The target is a DUF3291 domain-containing protein from Cyanophyceae.

Target sequence: MLTMSTYVKEAVMVLVSVTRLRLHSLRYLLPFLWYALPAARQAKQASGNLGSQTRITGGLVFWTLTLWQDETAMKTYRDSGVHLQAMPKLRRWCDQSASAHWQQEPAEFPSWPVAEERLRELSRNVWQRGR

Starting binder sequence: MSEKDEKMERMSDEMLEFVAKNGIEALIKMLSDEDLEGVVENYNEFKDEFDFIKENSGLSEDEFKVVVIAQYFFKKYFGQ

Computed backbone of the complex, before any changes:
């Protein structure tokens, strides 16, 4: 019954998405979390989501790594619900926003160092506050 | 920015400033028994998420308690 051919990983391309957000200051943490916590739950419940990991570094830098069946599933999540409501507010809360996505094999999470490197290679910084 | 967003930011600033000056125990003393019960219920509802923030954010214990209390009041006043 179980054979090497039942391991879907080798035949399946998945969409990986990584996001890094840095809050401008602690004053924005609470309103940020008001949207970010439900958005994380929305991702885990979204059709086509294969997994989600989060990490916080330096106290104010929030990383999200999500795995999707395909790009359509990721974009459907991104462009709906509480995630959509939060997107225009990120410019007020954050002084850095970067994201990237790519297709890969096997269907598994990359390591954080790999995800960070891919973010650096593929990202477009959304903004940097001028003063 | 919406009026709702401005209120959330103002509440956040006021709560953080109050605790910085007076300590977390002063904030807790101001809460009704009903609000304290609500804070605990909301914490337990989102326990995994709050525990992750506690373990990874570098927040002080007092700062973390403010996060938990504020999220309850945001839910109460802004309806999620």
């Amino acid at each position: 019954m179980l054979t090497m051919s039942t391991y879907v990983k080798e035949a399946v391309m998945v969409l990986v998405s990584v996001t890094r957000l840095r809050l401008h200051s602690l004053r924005y943490l609470l309103p940020f979390l008001w949207y970010a916590l439900p958005a994380a739950r929305q991702a885990k419940q979204a059709s086509g989501n294969l997994g989600s990991q989060t990490r916080i570094t330096g106290g104010l830098v929030f990383w999200t790594l999500t795995l999707w069946q395909d790009e359509t599933a990721m974009k459907t999540y991104r462009d709906s619900g509480v995630h959509l409501q939060a997107m225009p507010k990120l410019r007020r809360w954050c002084d850095q926003s970067a994201s990237a996505h790519w297709q890969q094999e096997p269907a598994e999470f990359p390591s954080w160092p790999v995800a960070e490197e891919r973010l650096r290679e593929l990202s477009r910084n959304v903004w940097q506050r001028g003063r | 920015m919406s009026e709702k967003d401005e209120k959330m930011e103002r509440m956040s600033d006021e709560m953080l400033e109050f605790v910085a000056k007076n300590g977390i125990e002063a904030l807790i003393k101001m809460l009704s028994d009903e609000d304290l019960e609500g804070v605990v219920e909301n914490y337990n509802e989102f326990k995994d998420e709050f525990d992750f923030i506690k373990e990874n954010s570098g927040l002080s214990e007092d700062e973390f308690k403010v996060v938990v209390i504020a999220q309850y009041f945001f839910k109460k006043y802004f309806g999620q």

Every structure here is a model, and every effect on binding comes from calculation rather than experiment.

Round 1 tests p.Leu16Gly, in the binder's first helix, and it underperforms in silico. Neither the starting design nor the variant settles reliably on the target, so there are no trustworthy contacts to compare. Glycine removes a hydrophobic side chain and tends to loosen helices, either of which could matter. The starting design remains the incumbent.

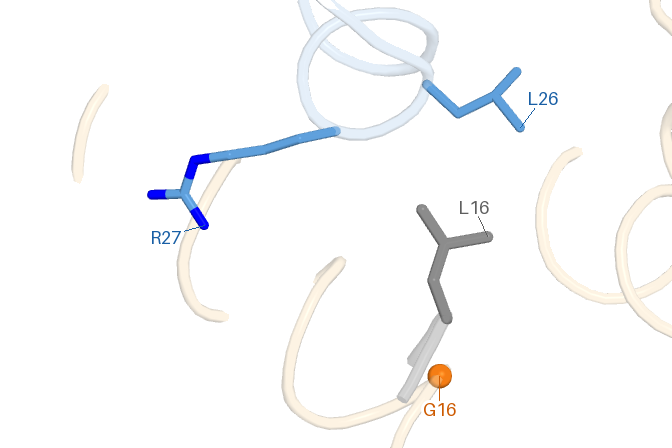
The p.Leu16Gly site near target Leu26 and Arg27, with the old side chain in gray, the new residue in orange and target residues in blue. In every panel, a dashed line is a polar contact in that particular model; the text follows the consensus of the predictions, so the two can differ.

In round 2, p.Val66Ala in the binder's fourth helix is predicted to be harmful. The placement is uncertain with either residue. Alanine suits a helix but offers less nonpolar bulk than valine, so the binder may lose some internal packing. Val66 stays.

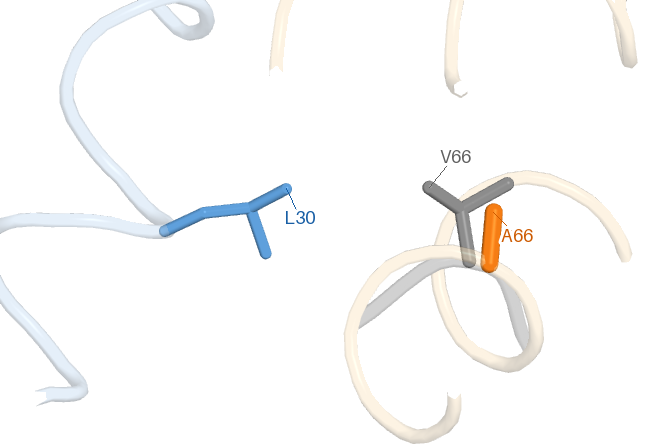
The p.Val66Ala site, with target Leu30.

Round 3 brings p.Gln80Glu, at the binder's C-terminus, and it is predicted to be harmless, with no real gain. The replacement adds a negative charge with little change in shape, and the binder's position stays unresolved. The incumbent is retained.

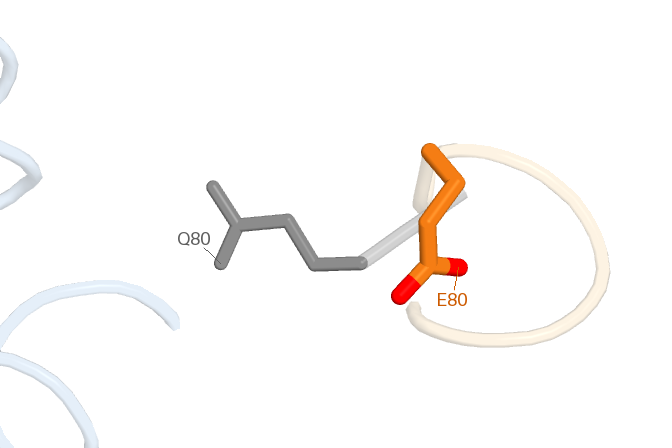
The p.Gln80Glu site, with the old binder laid onto the new pose and no target residue near enough to draw.

The replacement in round 4, p.Ser12Asp in the binder's first helix, is computed to be unfavorable. Aspartate puts a charge where a small neutral side chain stood, and it is a poor helix former. With neither version convincingly docked, contacts cannot account for the decline. Ser12 is kept.

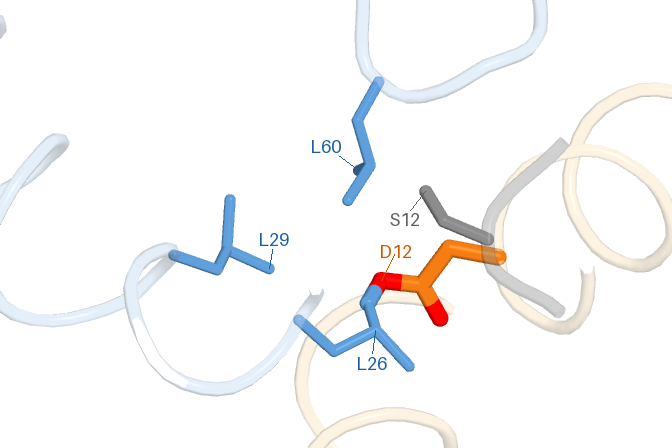
The p.Ser12Asp site beside target Leu26, Leu29 and Leu60, with the old binder laid onto the new pose.

Round 5 tests p.Leu16Arg, which underperforms in silico. Again no dependable binding arrangement emerges. Arginine is long and comfortable in a helix, yet it falls short as glycine does, which suggests that this binder position benefits from leucine's hydrophobic character. The incumbent stands.

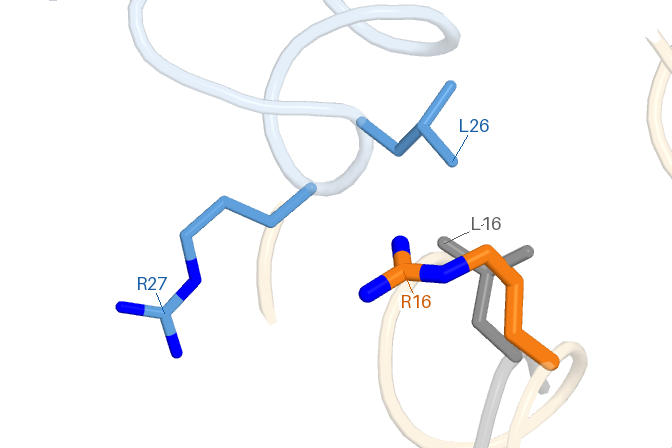
The p.Leu16Arg site, with target Leu26 and Arg27.

In round 6, p.Asn56Ser in the binder's third helix is computed to be neutral. One small polar side chain gives way to another, and the models remain unsure where the binder sits. The replacement is not carried forward.

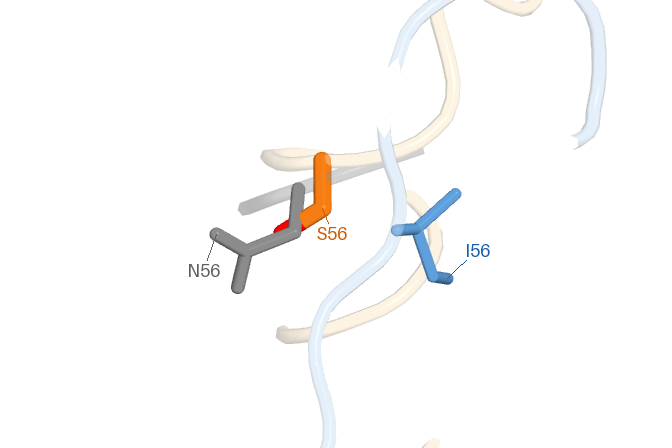
The p.Asn56Ser site, with target Ile56.

Round 7 tries p.Phe74Leu, in the binder's fourth helix, and it is predicted to be harmful. Leucine keeps the position hydrophobic but gives up the broad aromatic face. That may be the cost, although neither model is secure enough to identify a lost contact. Phe74 remains.

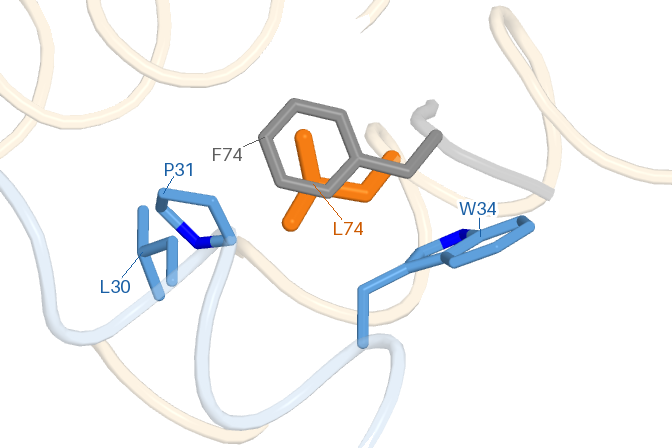
The p.Phe74Leu site, with target Leu30, Pro31 and Trp34.

For round 8 the replacement is p.Glu9Pro, and it is computed to be unfavorable. The docking is unresolved before and after. Proline lacks the backbone amide hydrogen that a helix relies on, so distortion of the binder's first helix is a plausible cause. The starting design is still the incumbent.

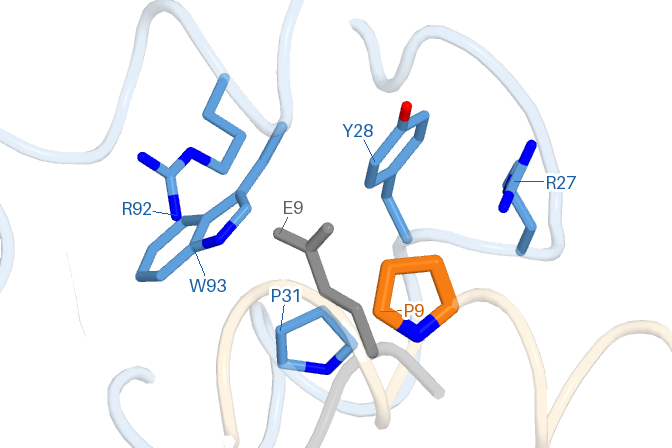
The p.Glu9Pro site among target Arg27, Tyr28, Pro31, Arg92 and Trp93.

Round 9 tests p.Phe50Leu, in the binder's third helix, and it outperforms the incumbent in silico. The binder now takes up a credible position, with Leu50 resting against Leu37 on a target helix. A smaller, branched side chain may nestle against that leucine more easily than a rigid ring, though the earlier model is too uncertain to show a clash. This variant becomes the incumbent.

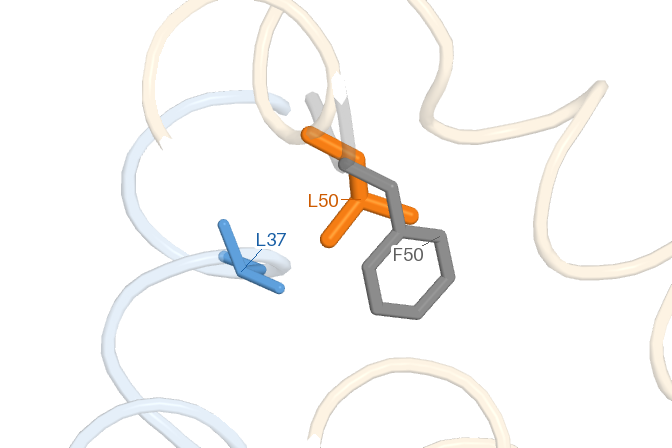
The p.Phe50Leu site, with target Leu37.

In round 10, p.Phe74Met is predicted to be harmful. In the incumbent, binder Phe74 lies against target Leu30 and Trp34, an aliphatic and an aromatic partner that both suit a phenyl ring. With methionine, the complex can no longer be modelled with assurance. A flexible, narrow side chain is apparently a poor substitute for the ring, and the replacement is dropped.

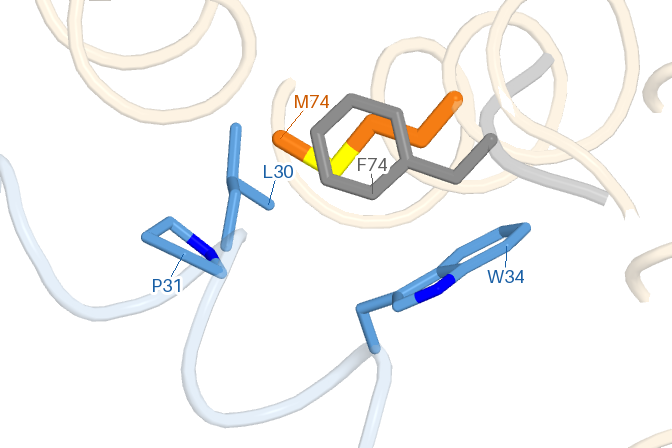
The p.Phe74Met site, with target Leu30, Pro31 and Trp34.

Round 11 brings p.Phe74Val, which underperforms in silico by a wide margin. The ring's contacts with target Leu30 and Trp34 give way to an ill-defined complex. Valine is probably too short to span those residues, and its branching near the backbone is awkward in a helix. Leucine, methionine and valine all fall short here, so hydrophobicity alone seems insufficient. The incumbent keeps Phe74.

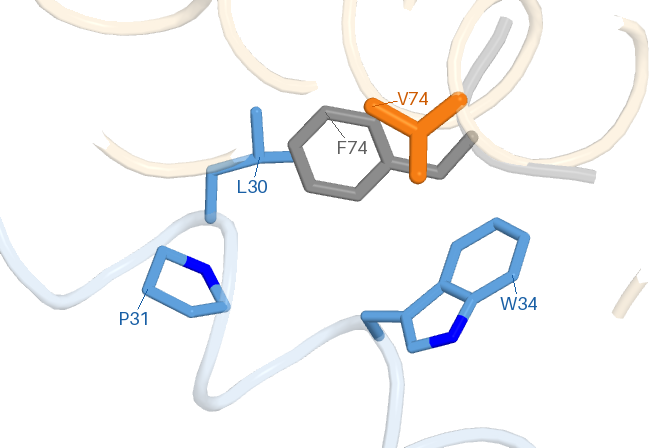
The p.Phe74Val site, with target Leu30, Pro31 and Trp34.

The replacement in round 12, p.Phe46Tyr in the binder's third helix, is computed to be favorable. Phenylalanine touches only target Arg41, whereas tyrosine keeps that contact and also meets Leu37 and Pro38. Elsewhere, binder Asp5 loses its hydrogen bond to target Tyr35, and binder Ser12 parts from target Pro31. The new hydroxyl has no modelled hydrogen bond, so the gain may come from the ring settling more fully against the target helix. The variant takes over as incumbent, carrying Leu50 and Tyr46.

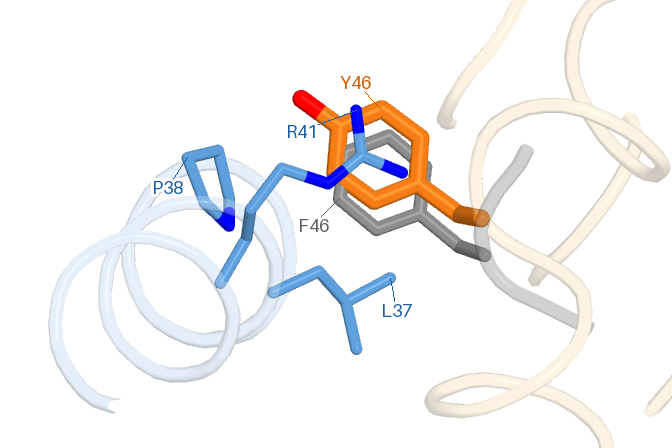
The p.Phe46Tyr site, with target Leu37, Pro38 and Arg41.

Round 13 tests p.Glu9Arg, and it is predicted to be very harmful. Binder Glu9 leans against target Arg92 and forms a salt bridge with it, while the arginine variant finds no reliable placement. Reversing the charge would bring a bulky positive group close to a positive target residue, so repulsion is a likely explanation. The incumbent is unchanged.

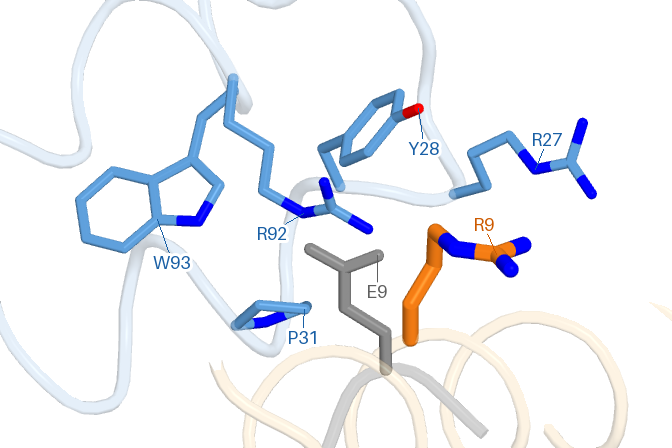
The p.Glu9Arg site among target Arg27, Tyr28, Pro31, Arg92 and Trp93.

In round 14, p.Met8Lys in the binder's first helix is computed to be strongly unfavorable. Met8 lies against the rings of target Trp34 and Tyr35, a good setting for a pliable, sulfur-containing side chain. With lysine, the binder's position becomes doubtful. The two side chains are similar in length, which points to the charged tip as a poor match for this aromatic patch. Met8 stays.

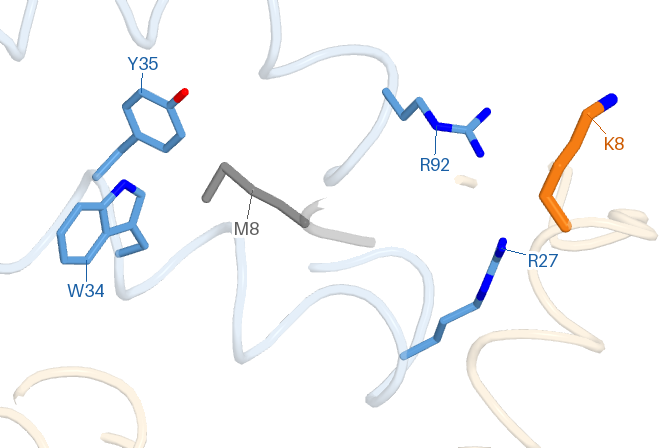
The p.Met8Lys site with target Arg27, Trp34, Tyr35 and Arg92, the variant being laid onto the earlier design's pose.

Round 15 tries p.Leu50Trp, which heavily underperforms in silico. Leucine touches target Leu37, whereas tryptophan meets Leu33 instead, and the surrounding interface shifts. Binder Met8, Ile53 and Glu63 pick up contacts with target Pro31, Leu33 and Leu26, respectively. However, binder Leu16 leaves target Leu30, binder Val67 leaves target Leu33, and the salt bridge from binder Glu49 to target Arg41 breaks.

The large ring appears to push the binder out of register, and the new contacts do not compensate. Since leucine also does better than phenylalanine, position 50 seems to prefer a moderately sized aliphatic side chain. The incumbent keeps Leu50.

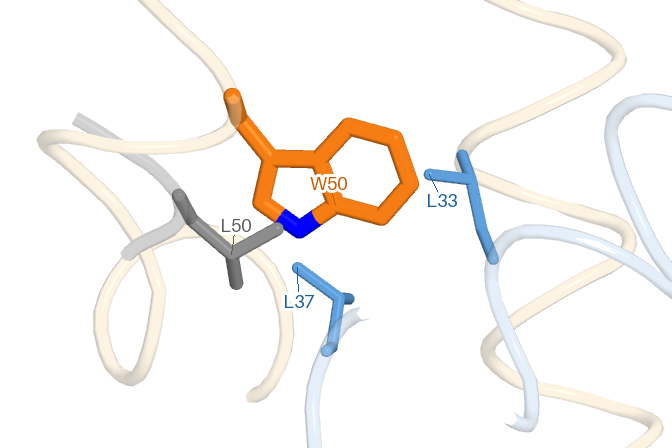
The p.Leu50Trp site, with target Leu33 and Leu37.

For round 16 the replacement is p.Glu9Gln, and it is predicted to be very helpful. Glutamate's salt bridge to target Arg92 disappears. Glutamine instead lies against target Arg27 and Tyr28 and hydrogen bonds to the backbone of Arg27. Elsewhere, binder Ile53 gains a contact with target Leu33, while binder Glu45 loses its salt bridge to target Arg41.

Glutamine's amide can donate a hydrogen bond to a backbone carbonyl, which a charged glutamate cannot do. That may anchor the first helix better than an exposed ion pair does. It also suggests that arginine's trouble here lies in its positive charge or bulk, since the salt bridge itself is dispensable. The variant becomes the incumbent, adding Gln9 to Tyr46 and Leu50.

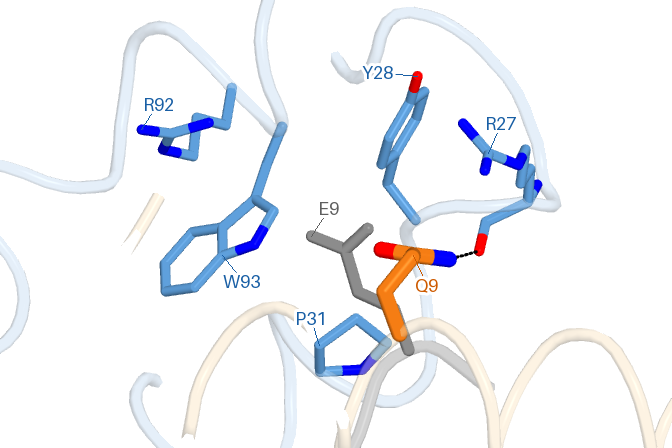
The p.Glu9Gln site among target Arg27, Tyr28, Pro31, Arg92 and Trp93.

Round 17 tests p.Met1Val, at the binder's N-terminus, and it is predicted to be harmless but no better. Methionine rests on target Arg92, which the shorter valine only grazes. Meanwhile, binder Met8 gains contact with target Tyr35, and binder Phe74 with target Pro31. These changes may offset each other, or the terminal contact may simply matter little. The incumbent is retained.

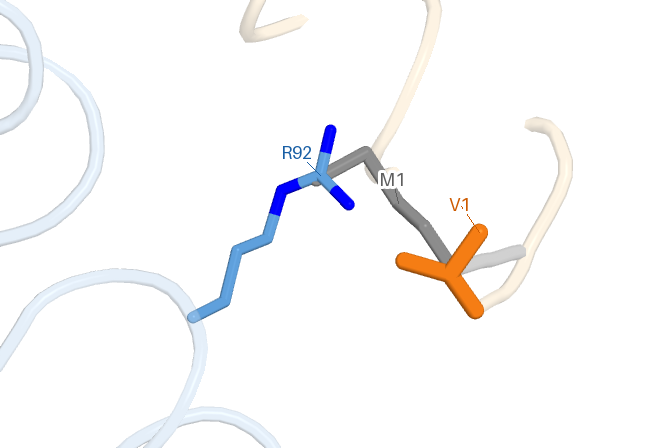
The p.Met1Val site, with target Arg92.

In round 18, p.Asp13Ser in the binder's first helix is computed to be highly unfavorable. Asp13 sits against target Arg27 and forms a salt bridge with it. Serine is shorter and uncharged, and the variant has no well-defined position on the target. This ion pair appears to help hold the helix in place, and Asp13 is kept.

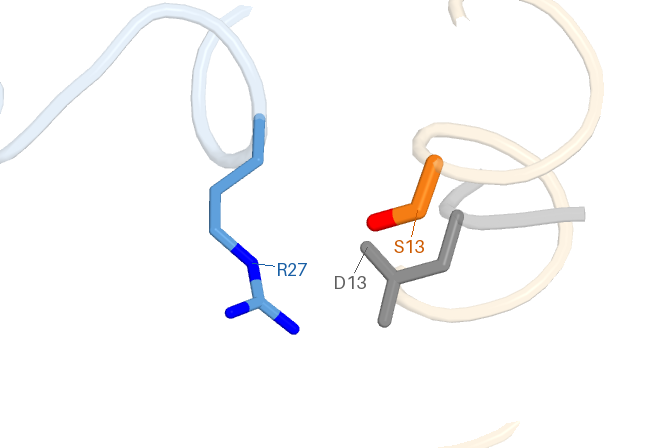
The p.Asp13Ser site, with target Arg27.

The best design overall is the incumbent from round 16, p.Glu9Gln+p.Phe46Tyr+p.Phe50Leu. It far outperforms the starting design in silico, and its interface is predicted with confidence.

Final binder sequence: MSEKDEKMQRMSDEMLEFVAKNGIEALIKMLSDEDLEGVVENYNEYKDELDFIKENSGLSEDEFKVVVIAQYFFKKYFGQ

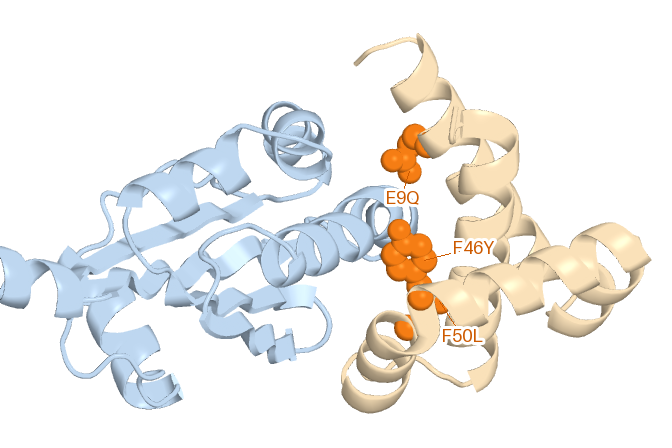
The whole final complex, with the target in pale blue, the binder in pale orange and the side chains from p.Glu9Gln+p.Phe46Tyr+p.Phe50Leu as orange spheres.

Against this target, the predictions favor a binder that covers the hydrophobic helical surface formed by Leu30, Leu33, Trp34 and Leu37. On the binder, that means an aromatic ring at position 74 for target Leu30 and Trp34, and an uncharged, flexible methionine at 8 for Trp34. It also means leucine at 16 for target Leu30, leucine at 50 for Leu37, and tyrosine at 46 across Leu37, Pro38 and Arg41. Binder Ser12, Ile53, Val67, Ala70, Gln71 and Lys75 fill out this surface in the model, with Gln71 also hydrogen bonding to the target backbone. Binder Phe52 reaches the target strand from Thr54 to Ile56, and binder Leu59 meets target Leu29. Of these supporting positions, only 12 is probed by a replacement.

Around that surface, the predictions favor specific polar partners: a neutral amide at binder position 9 for the backbone of target Arg27, and an acid at 13 for its side chain. Binder Asp5 and Glu49 make further modelled salt bridges, to target Lys89 and Arg41, though neither is tested directly. Salt bridges differ in their apparent worth, since the one at 9 can be traded for a large predicted gain while removing the acid at 13 brings a large predicted loss.

The replacements to avoid, on these predictions, are lysine at binder position 8, arginine or proline at 9, aspartate at 12, serine at 13, glycine or arginine at 16, large rings at 50, alanine at 66 and aliphatic substitutes for the ring at 74. Positions 1, 56 and 80 appear indifferent to the replacements tried, although the last two are examined only while the binder's placement is still uncertain.